# Editing a minibinder against dTDP-4-dehydrorhamnose 3,5-epimerase

The target is dTDP-4-dehydrorhamnose 3,5-epimerase from Actinomycetota.

Target sequence: MRIEATDLADVLLLIPEPFRDDRGLFTRTFDAAEFDAHLGEPGAAARFVQDSQSRSHRGVVRGMHGRCGRGEAKLVRCAHGAVHDVLVDIRPGSPTFGRQQAFLLDDNDFRHLYVPPGFLHGFQALSAVADVCYRIDRPHDPAEDLGVAYDDPELAIDWPQPVTLVSARDAGAGSWRELLAALHLTPRS

Starting binder sequence: SEEEYVKVLASVLSEYGLNDYSKYGLKVIVEEMRQKFNIPKGAPLTPENEKKLREFATDFAKRVAAQ

In silico complex, binder last:
């Protein structure tokens, strides 16, 4: 497993090395010892205590989801199909605050994203069916939930395909400007 | 240039009926291909790199289109 930096501060790509033969493939998608060593934090991997999975049809967007308060870190991968996964840095003191980066996650190489607390997260399913697996390092606290509209004109996320469906909750999410106000920040533009 | 990579990717995707990708979405896919083959950002589209891109793009398109 190889671990690489991204354009977003503290966000990491965990890149498996699948072994392939006539039966299919085998890959280790996560290794706790390599993860802890890279972070320089013994026991960091052991904090991931809650796993969840979603299944989405082509063009569905889920997001943009974040947390206020302490939040949690996430490990995100696509177990089946392909997604366009988007992160936005909302940590006020970050050198990449307000920046976004997108990633192709799929079941060809099972790349994992490590996402520290303080990011908005969302994705668009690119395949007919896409299964996304999440692991979080604290139990989910609904009191910390926040969201920003997937189609917010100031955030201006460029989804690669037409959006086919979002949940009522995601469709009703607030604006980027409202989030900045809640974080006690001045809008950039 | 990145535009040359994107153009080749878009051409391959169109053969599978995948014609509605945004330019930014195509750039993200090109970047994954570069990382997979250790091709530096800014590297020219050599015949060898084009072969790698076409193989990657064909495999991607088949998986996404096939469901």
């Amino acid at each position: 497993m190889r671990i690489e930096a991204t354009d977003l501060a503290d966000v990491l790509l965990l890149i498996p090395e699948p072994f392939r033969d006539d039966r299919g493939l085998f890959t280790r998608t996560f290794d706790a010892a390599e993860f802890d060593a890279h972070l320089g934090e013994p026991g960091a991997a052991a904090r991931f205590v809650q796993d969840s999975q979603s299944r989405s049809h082509r063009g569905v967007v889920r997001g943009m989801h974040g947390r206020c308060g302490r939040g949690e870190a996430k490990l995100v991968r696509c177990a089946h199909g392909a997604v366009h996964d988007v992160l936005v840095d909302i940590r006020p003191g970050s050198p990449t605050f307000g920046r976004q980066q997108a990633f192709l996650l799929d079941d060809n190489d099972f790349r994992h994203l490590y996402v520290p607390p303080g990011f908005l997260h969302g994705f668009q399913a690119l395949s007919a069916v896409a299964d996304v697996c999440y692991r979080i390092d604290r139990p989910h606290d609904p009191a910390e939930d926040l969201g920003v509209a997937y189609d917010d004109p100031e955030l201006a996320i460029d989804w690669p395909q037409p959006v086919t469906l979002v949940s009522a909750r995601d469709a009703g999410a607030g604006s980027w400007r409202e989030l900045l106000a809640a974080l006690h920040l001045t809008p950039r533009s | 240039s990145e535009e040359e990579y994107v153009k080749v990717l878009a051409s391959v995707l169109s053969e599978y009926g995948l014609n509605d990708y945004s330019k930014y979405g195509l750039k993200v896919i090109v970047e994954e291909m570069r990382q997979k083959f250790n091709i530096p950002k800014g590297a020219p589209l050599t015949p060898e790199n084009e072969k790698k891109l076409r193989e990657f793009a064909t495999d991607f398109a088949k998986r996404v289109a096939a469901q």

All structures and outcomes here are computed predictions, plausible but unconfirmed by any measurement.

## Design 1: S22L and Q67V

Two polar loop residues of the binder, S22 and Q67, become hydrophobic. The starting sequence, our first reference, has no reliable placement on the target, so neither has contacts to report.

Predicted binding is weaker, and both edits are dropped. The variant cannot be placed reliably either, which leaves no structural explanation.

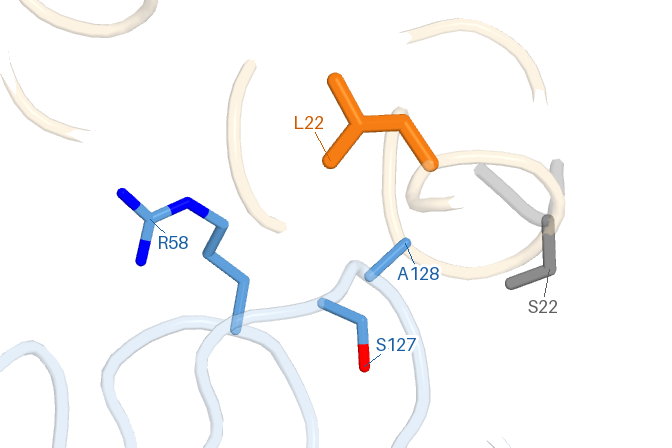
S22L near target R58, S127 and A128, with the old binder laid onto the new pose; the old side chain is gray, the new one orange and target residues blue. In every panel, a dashed line is a polar contact in that particular model; the text goes by what most predictions agree on, which may be fewer bonds.

## Design 2: Q67I

The binder's last residue, Q67, which has no assignable contacts, becomes isoleucine.

Expected affinity is about the same, so the reference stays. I67 only grazes target A128, probably too little contact to matter.

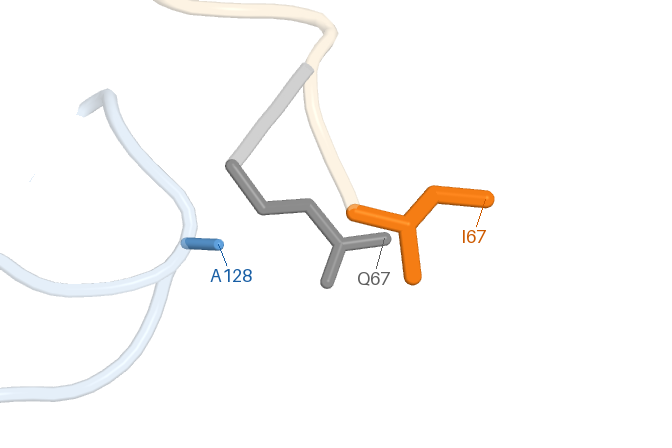
Q67I beside target A128, with the old binder laid onto the new pose.

## Design 3: A66P

Proline replaces binder A66, another loop residue with no defined partner.

This edit is expected to enhance affinity greatly, and the design becomes the reference. The binder now has a credible pose, with P66 against target R58. Proline restricts the backbone, so it may steady the tail while offering a nonpolar ring to the long arginine side chain.

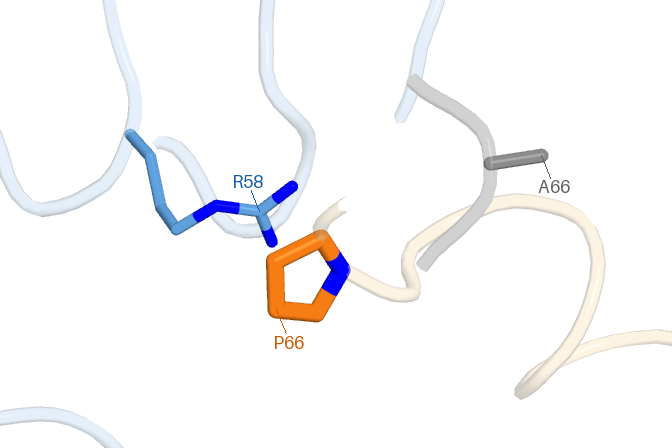
A66P beside target R58, with the old binder laid onto the new pose.

## Design 4: S22T and P66A

Binder S22 gains a methyl group, and P66 returns to alanine. In the reference, S22 hydrogen bonds to the backbone of target W159 and P160 and rests against P160, while P66 meets target R58.

Predicted binding is far weaker, and neither edit is kept. The pose becomes uncertain again. Losing the proline could account for this alone, so the effect of T22 is unknown.

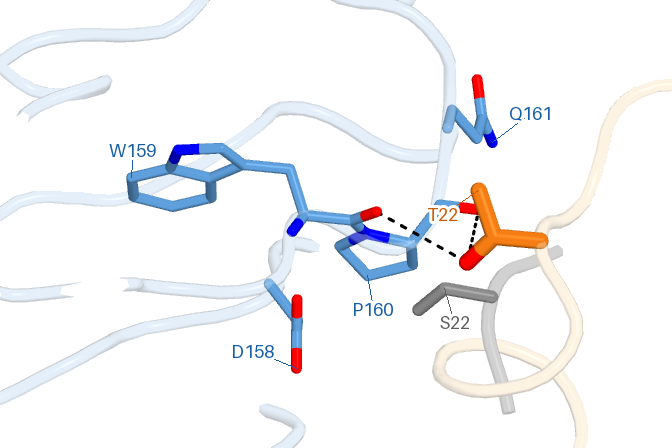
S22T beside target D158, W159, P160 and Q161.

## Design 5: Y21A

Binder Y21, a loop residue lying against target P160 and Q161, is trimmed to alanine.

The change is expected to reduce affinity sharply, so Y21 stays. No dependable pose remains. Aromatic rings pair well with proline, and a methyl group probably cannot cover enough of this target loop.

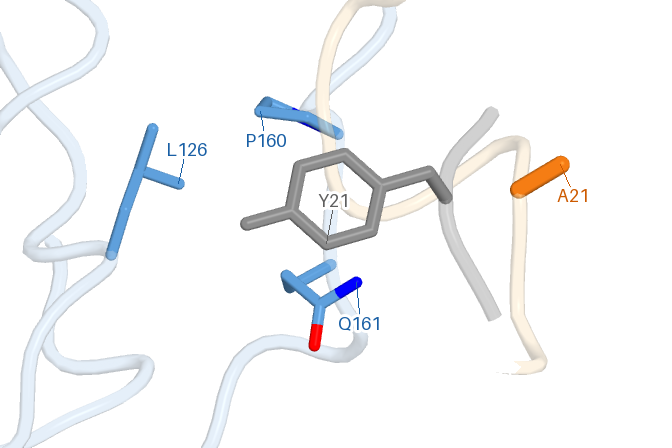
Y21A near target L126, P160 and Q161, with the variant laid onto the earlier pose.

## Design 6: E32D and F60A

Both edits shorten binder side chains that touch target L104. F60 sits in helix 3. E32, in helix 2, also forms a salt bridge with target R111, close to the like charges of target D106 and D109.

The pair gives much weaker predicted binding and is discarded. The binder loses its defined placement. Alanine may leave L104 poorly covered, and aspartate may fall short of R111 while keeping the repulsion, but the two effects cannot be separated.

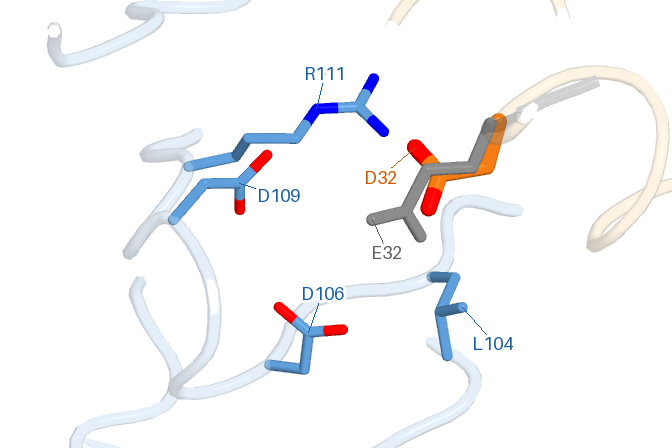
E32D among target L104, D106, D109 and R111, with the variant laid onto the earlier pose.

## Design 7: Q35N and V64P

Binder Q35, in helix 2, hydrogen bonds to target R111 and is shortened to asparagine. Binder V64, in helix 3, touches target S127, hydrogen bonds through its backbone to target R58, and becomes proline.

Expected affinity falls steeply, and the reference holds. The variant has no trustworthy pose. Proline could distort the helix end, and asparagine could lack the necessary reach; either or both may be responsible.

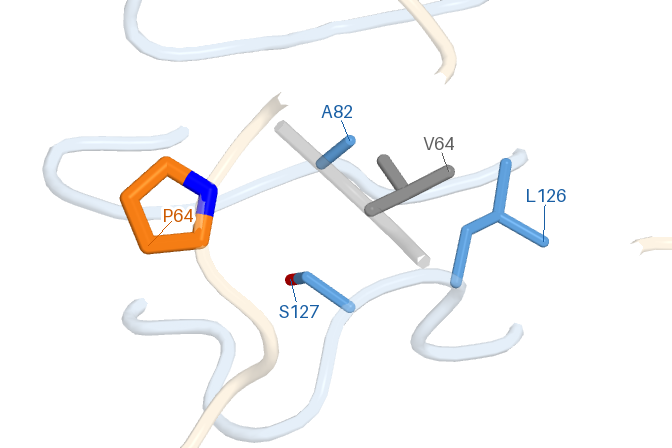
V64P near target A82, L126 and S127, with the variant laid onto the earlier pose.

## Design 8: E32Y

Tyrosine replaces binder E32, which touches target L104 and pairs with R111 beside the acidic D106 and D109.

Predicted binding is stronger, making this the reference. Y32 lies against target L104, D109 and R111 and hydrogen bonds to D106 and D109. Exchanging repulsion for neutral contacts apparently outweighs the lost salt bridge. Elsewhere, binder K36 now sits near another positive charge, target R20.

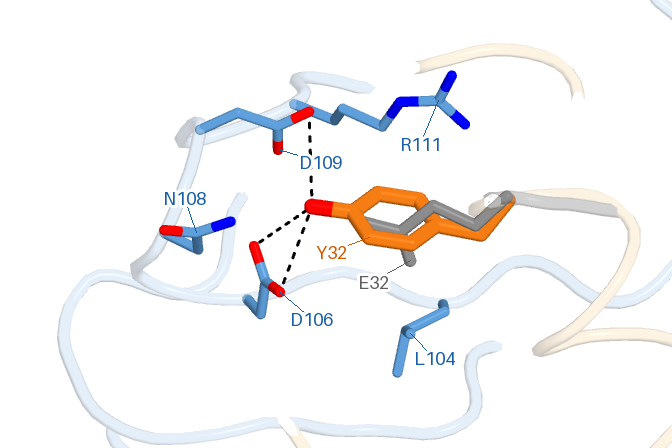
E32Y among target L104, D106, N108, D109 and R111.

## Design 9: S22L and Q35Y

Two polar binder residues get bulkier. In this reference S22 hydrogen bonds to target D158 and the backbone of W159 and P160, while Q35 hydrogen bonds to target R111.

Together the edits are expected to reduce affinity, and they are set aside. Y35 reaches target E4, L13 and I15 and hydrogen bonds with R2 and A5. However, L22 makes no lasting contact, and binder Y24 loses target H84 and A102. Those losses may outweigh the gains, though neither edit is isolated.

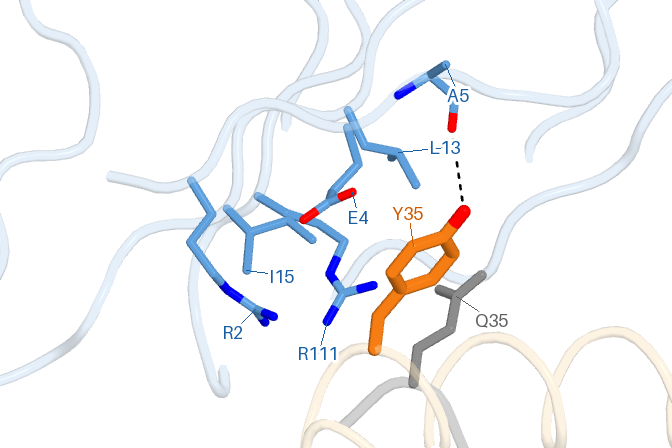
Q35Y with target R2, E4, A5, L13, I15 and R111.

## Design 10: Y21A

Alanine replaces binder Y21, this time with Y32 present. The Y21 ring lies against target P160 and Q161.

Predicted binding is again far weaker, and the edit is rejected. The pose is no longer well defined, suggesting that the contacts at binder position 32 cannot make up for this ring.

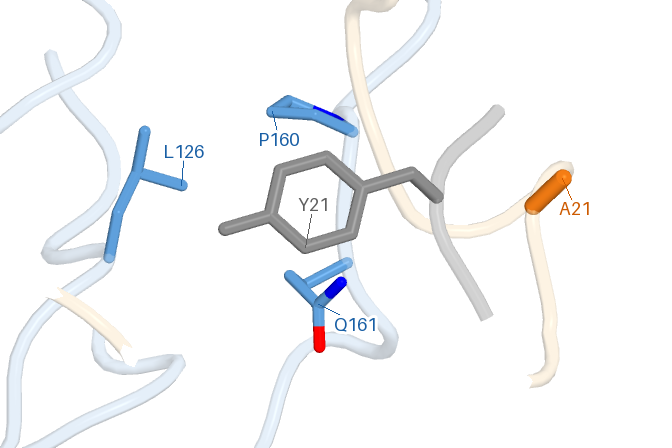
Y21A near target L126, P160 and Q161, with the variant laid onto the earlier pose.

## Design 11: R63D

This edit reverses a charge in binder helix 3. R63 forms salt bridges with target D106 and D107 and touches N108.

A large loss of affinity is predicted, so R63 remains. The variant finds no convincing placement. The likely cause is that aspartate removes both salt bridges and brings negative charge to an already acidic patch.

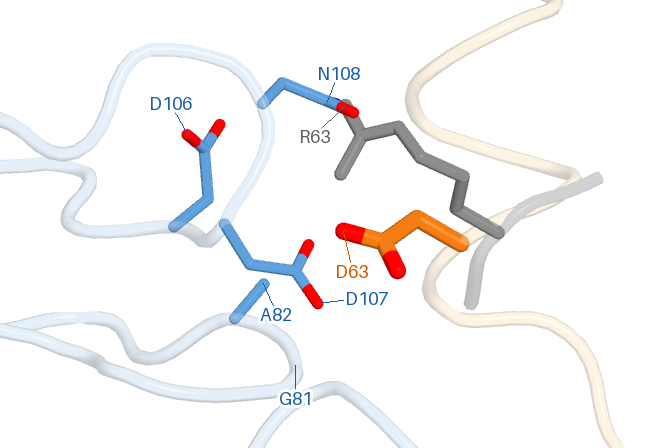
R63D near target D106, D107 and N108.

## Design 12: Y21N and S22G

Two neighbors in the binder loop shrink. Y21 contacts target P160 and Q161, and S22 hydrogen bonds along target D158 to P160.

These edits are expected to reduce affinity greatly and are not carried forward. Neither new residue holds on to the target, and the pose shifts. Binder Y24 loses target H84 and A102, while binder Y32 picks up H84. The original loop therefore seems to help position helix 2.

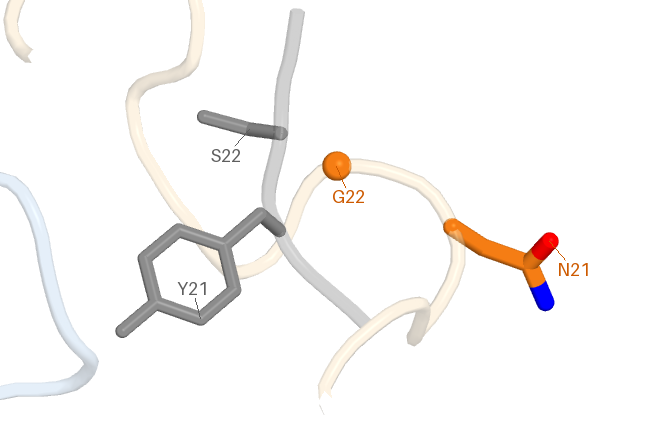
Y21N and S22G, with the old binder laid onto the new pose and no target residue close enough to draw.

## Design 13: F60I

Binder F60, whose ring rests on target L104, becomes a branched aliphatic residue.

Predicted binding is essentially unchanged, and the reference keeps F60. I60 still contacts L104, so an aromatic ring appears unnecessary. Among other shifts, binder K36 gains a salt bridge to target D109 while binder R63 loses one to target D106, and these may offset each other.

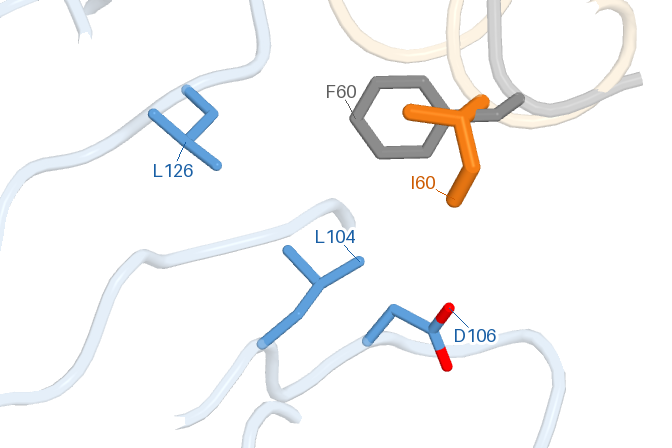
F60I near target L104, D106 and L126.

## Design 14: F60M

Methionine now takes the place of binder F60 against target L104.

Here predicted binding is weaker, so F60 stays. M60 keeps the L104 contact, and the surrounding changes largely resemble those with isoleucine, so the contacts do not explain the difference. One possibility is that flexible methionine costs more to hold in place.

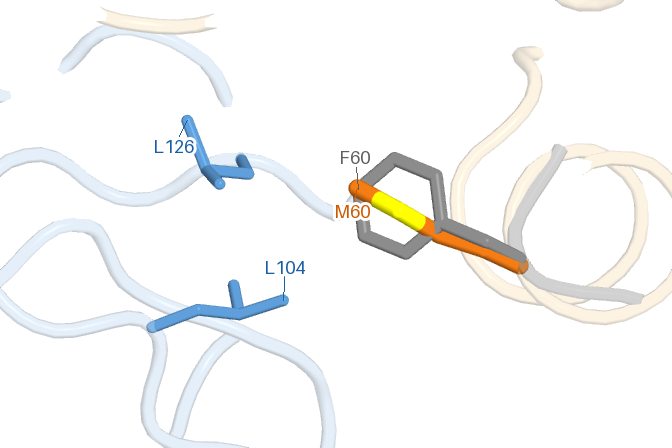
F60M near target L104 and L126.

## Design 15: K36F

Binder K36, in helix 2 near the positively charged target R20, becomes phenylalanine.

The edit is expected to enhance affinity and joins the reference. F36 only brushes target N108 and D109, so relief of repulsion may matter more than its own packing. Added contacts could also help: binder Y21 reaches target L126, and binder Y32 hydrogen bonds to target N108.

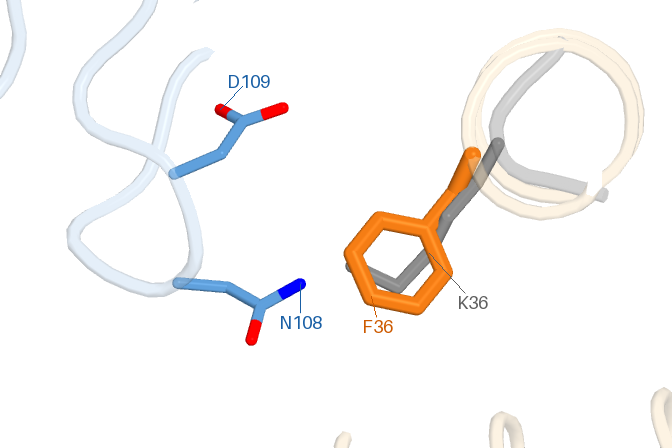
K36F beside target N108 and D109.

## Design 16: G25A and Y32S

Both edits fall in binder helix 2. G25 makes only glancing contact with target H84 and P160. Y32 lies against target L104, D106, D109 and R111 and hydrogen bonds to D106, N108 and D109.

Predicted binding is stronger, and both edits enter the reference. A25 rests on P160, while S32 keeps the L104 contact and hydrogen bonds through its backbone to R111. Binder Q35, N38 and F56 gain contacts with target I15, R2 and L104 respectively, although binder D20 and Y21 lose some packing.

Alanine may fill a small gap and stabilize the helix, and serine, like tyrosine, avoids negative charge beside the target's aspartates. Neither edit can be credited alone.

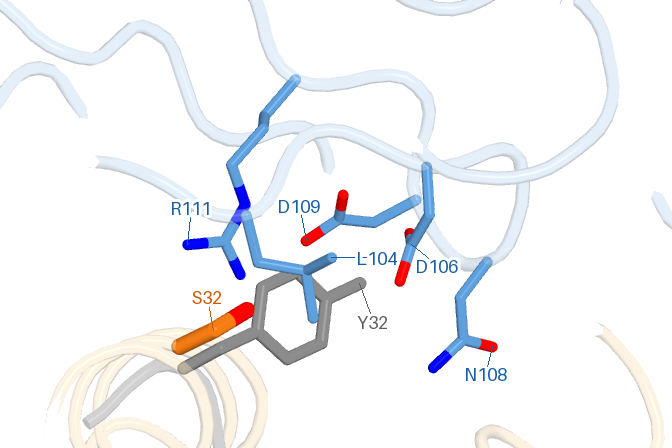
Y32S among target L104, D106, N108, D109 and R111.

## Design 17: V28A

Binder V28, in helix 2, contacts target H84, A102, F103 and L104 and is shortened to alanine.

This is expected to reduce affinity, so valine is retained. A28 reaches only A102, probably leaving the surface of these target strands underpacked.

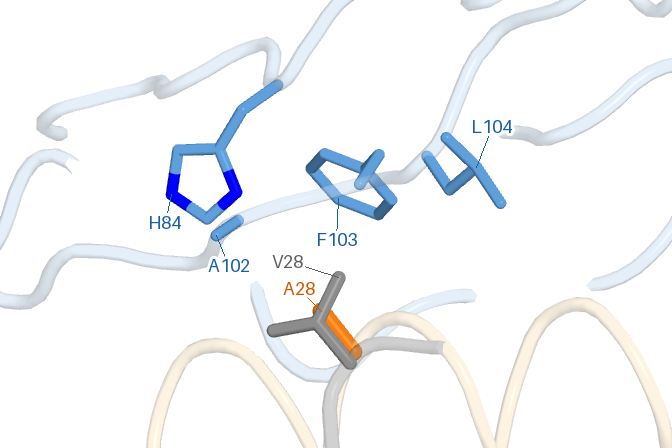
V28A near target H84, A102, F103 and L104.

## Design 18: N38S and F60Y

Binder loop residue N38, which touches target R2, becomes serine. Binder F60, now against target L104 and L126, gains a hydroxyl.

Expected affinity hardly moves, and the reference stands. S38 hydrogen bonds to R2 and Y60 keeps both leucine contacts, although binder I29 loses L104. Both replacements seem to preserve their roles, but opposing effects could also be canceling.

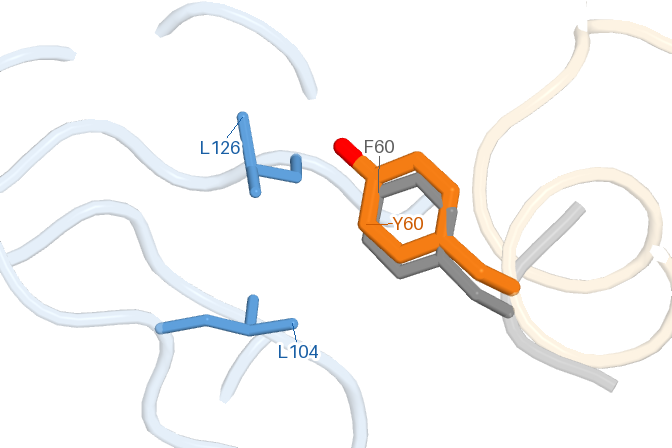
F60Y near target L104 and L126.

## The resulting binder

The best overall is design 16, which differs from the start by G25A, E32S, K36F and A66P. Its predicted binding is far stronger than that of the starting binder, and its interface is modeled with confidence.

Final binder sequence: SEEEYVKVLASVLSEYGLNDYSKYALKVIVESMRQFFNIPKGAPLTPENEKKLREFATDFAKRVAPQ

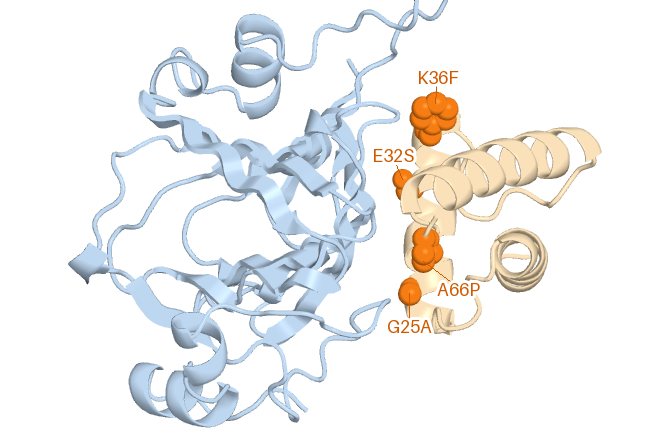
The whole final complex, with the target pale blue, the binder pale orange and side chains that differ from the start as orange spheres.

## What this target wants from a binder

The predictions favor a hydrophobic center over target L104 and its neighbors, supplied by binder V28, I29, F56 and F60. Position 28 does better with valine than alanine. Position 60 accepts phenylalanine, isoleucine and, at least alongside N38S, tyrosine, while methionine is less favorable.

Around target D158 to Q161, they favor an aromatic ring at binder position 21 and a small hydrogen-bonding serine at 22, with alanine at 25 against target P160. The evidence for Y21 is direct, whereas positions 22 and 25 change only in paired edits.

Near the acidic stretch from target D106 to D109, the preferred binder has a positive R63 and uncharged residues at 32 and 36. Proline is strongly favored at binder position 66, perhaps for its effect on the backbone, since it is not among the final design's main contacts.

The predictions argue against trimming binder Y21 or V28, removing P66, or placing acids at binder positions 32 and 63. Proline within helix 3 is also suspect, although that evidence comes from a paired edit.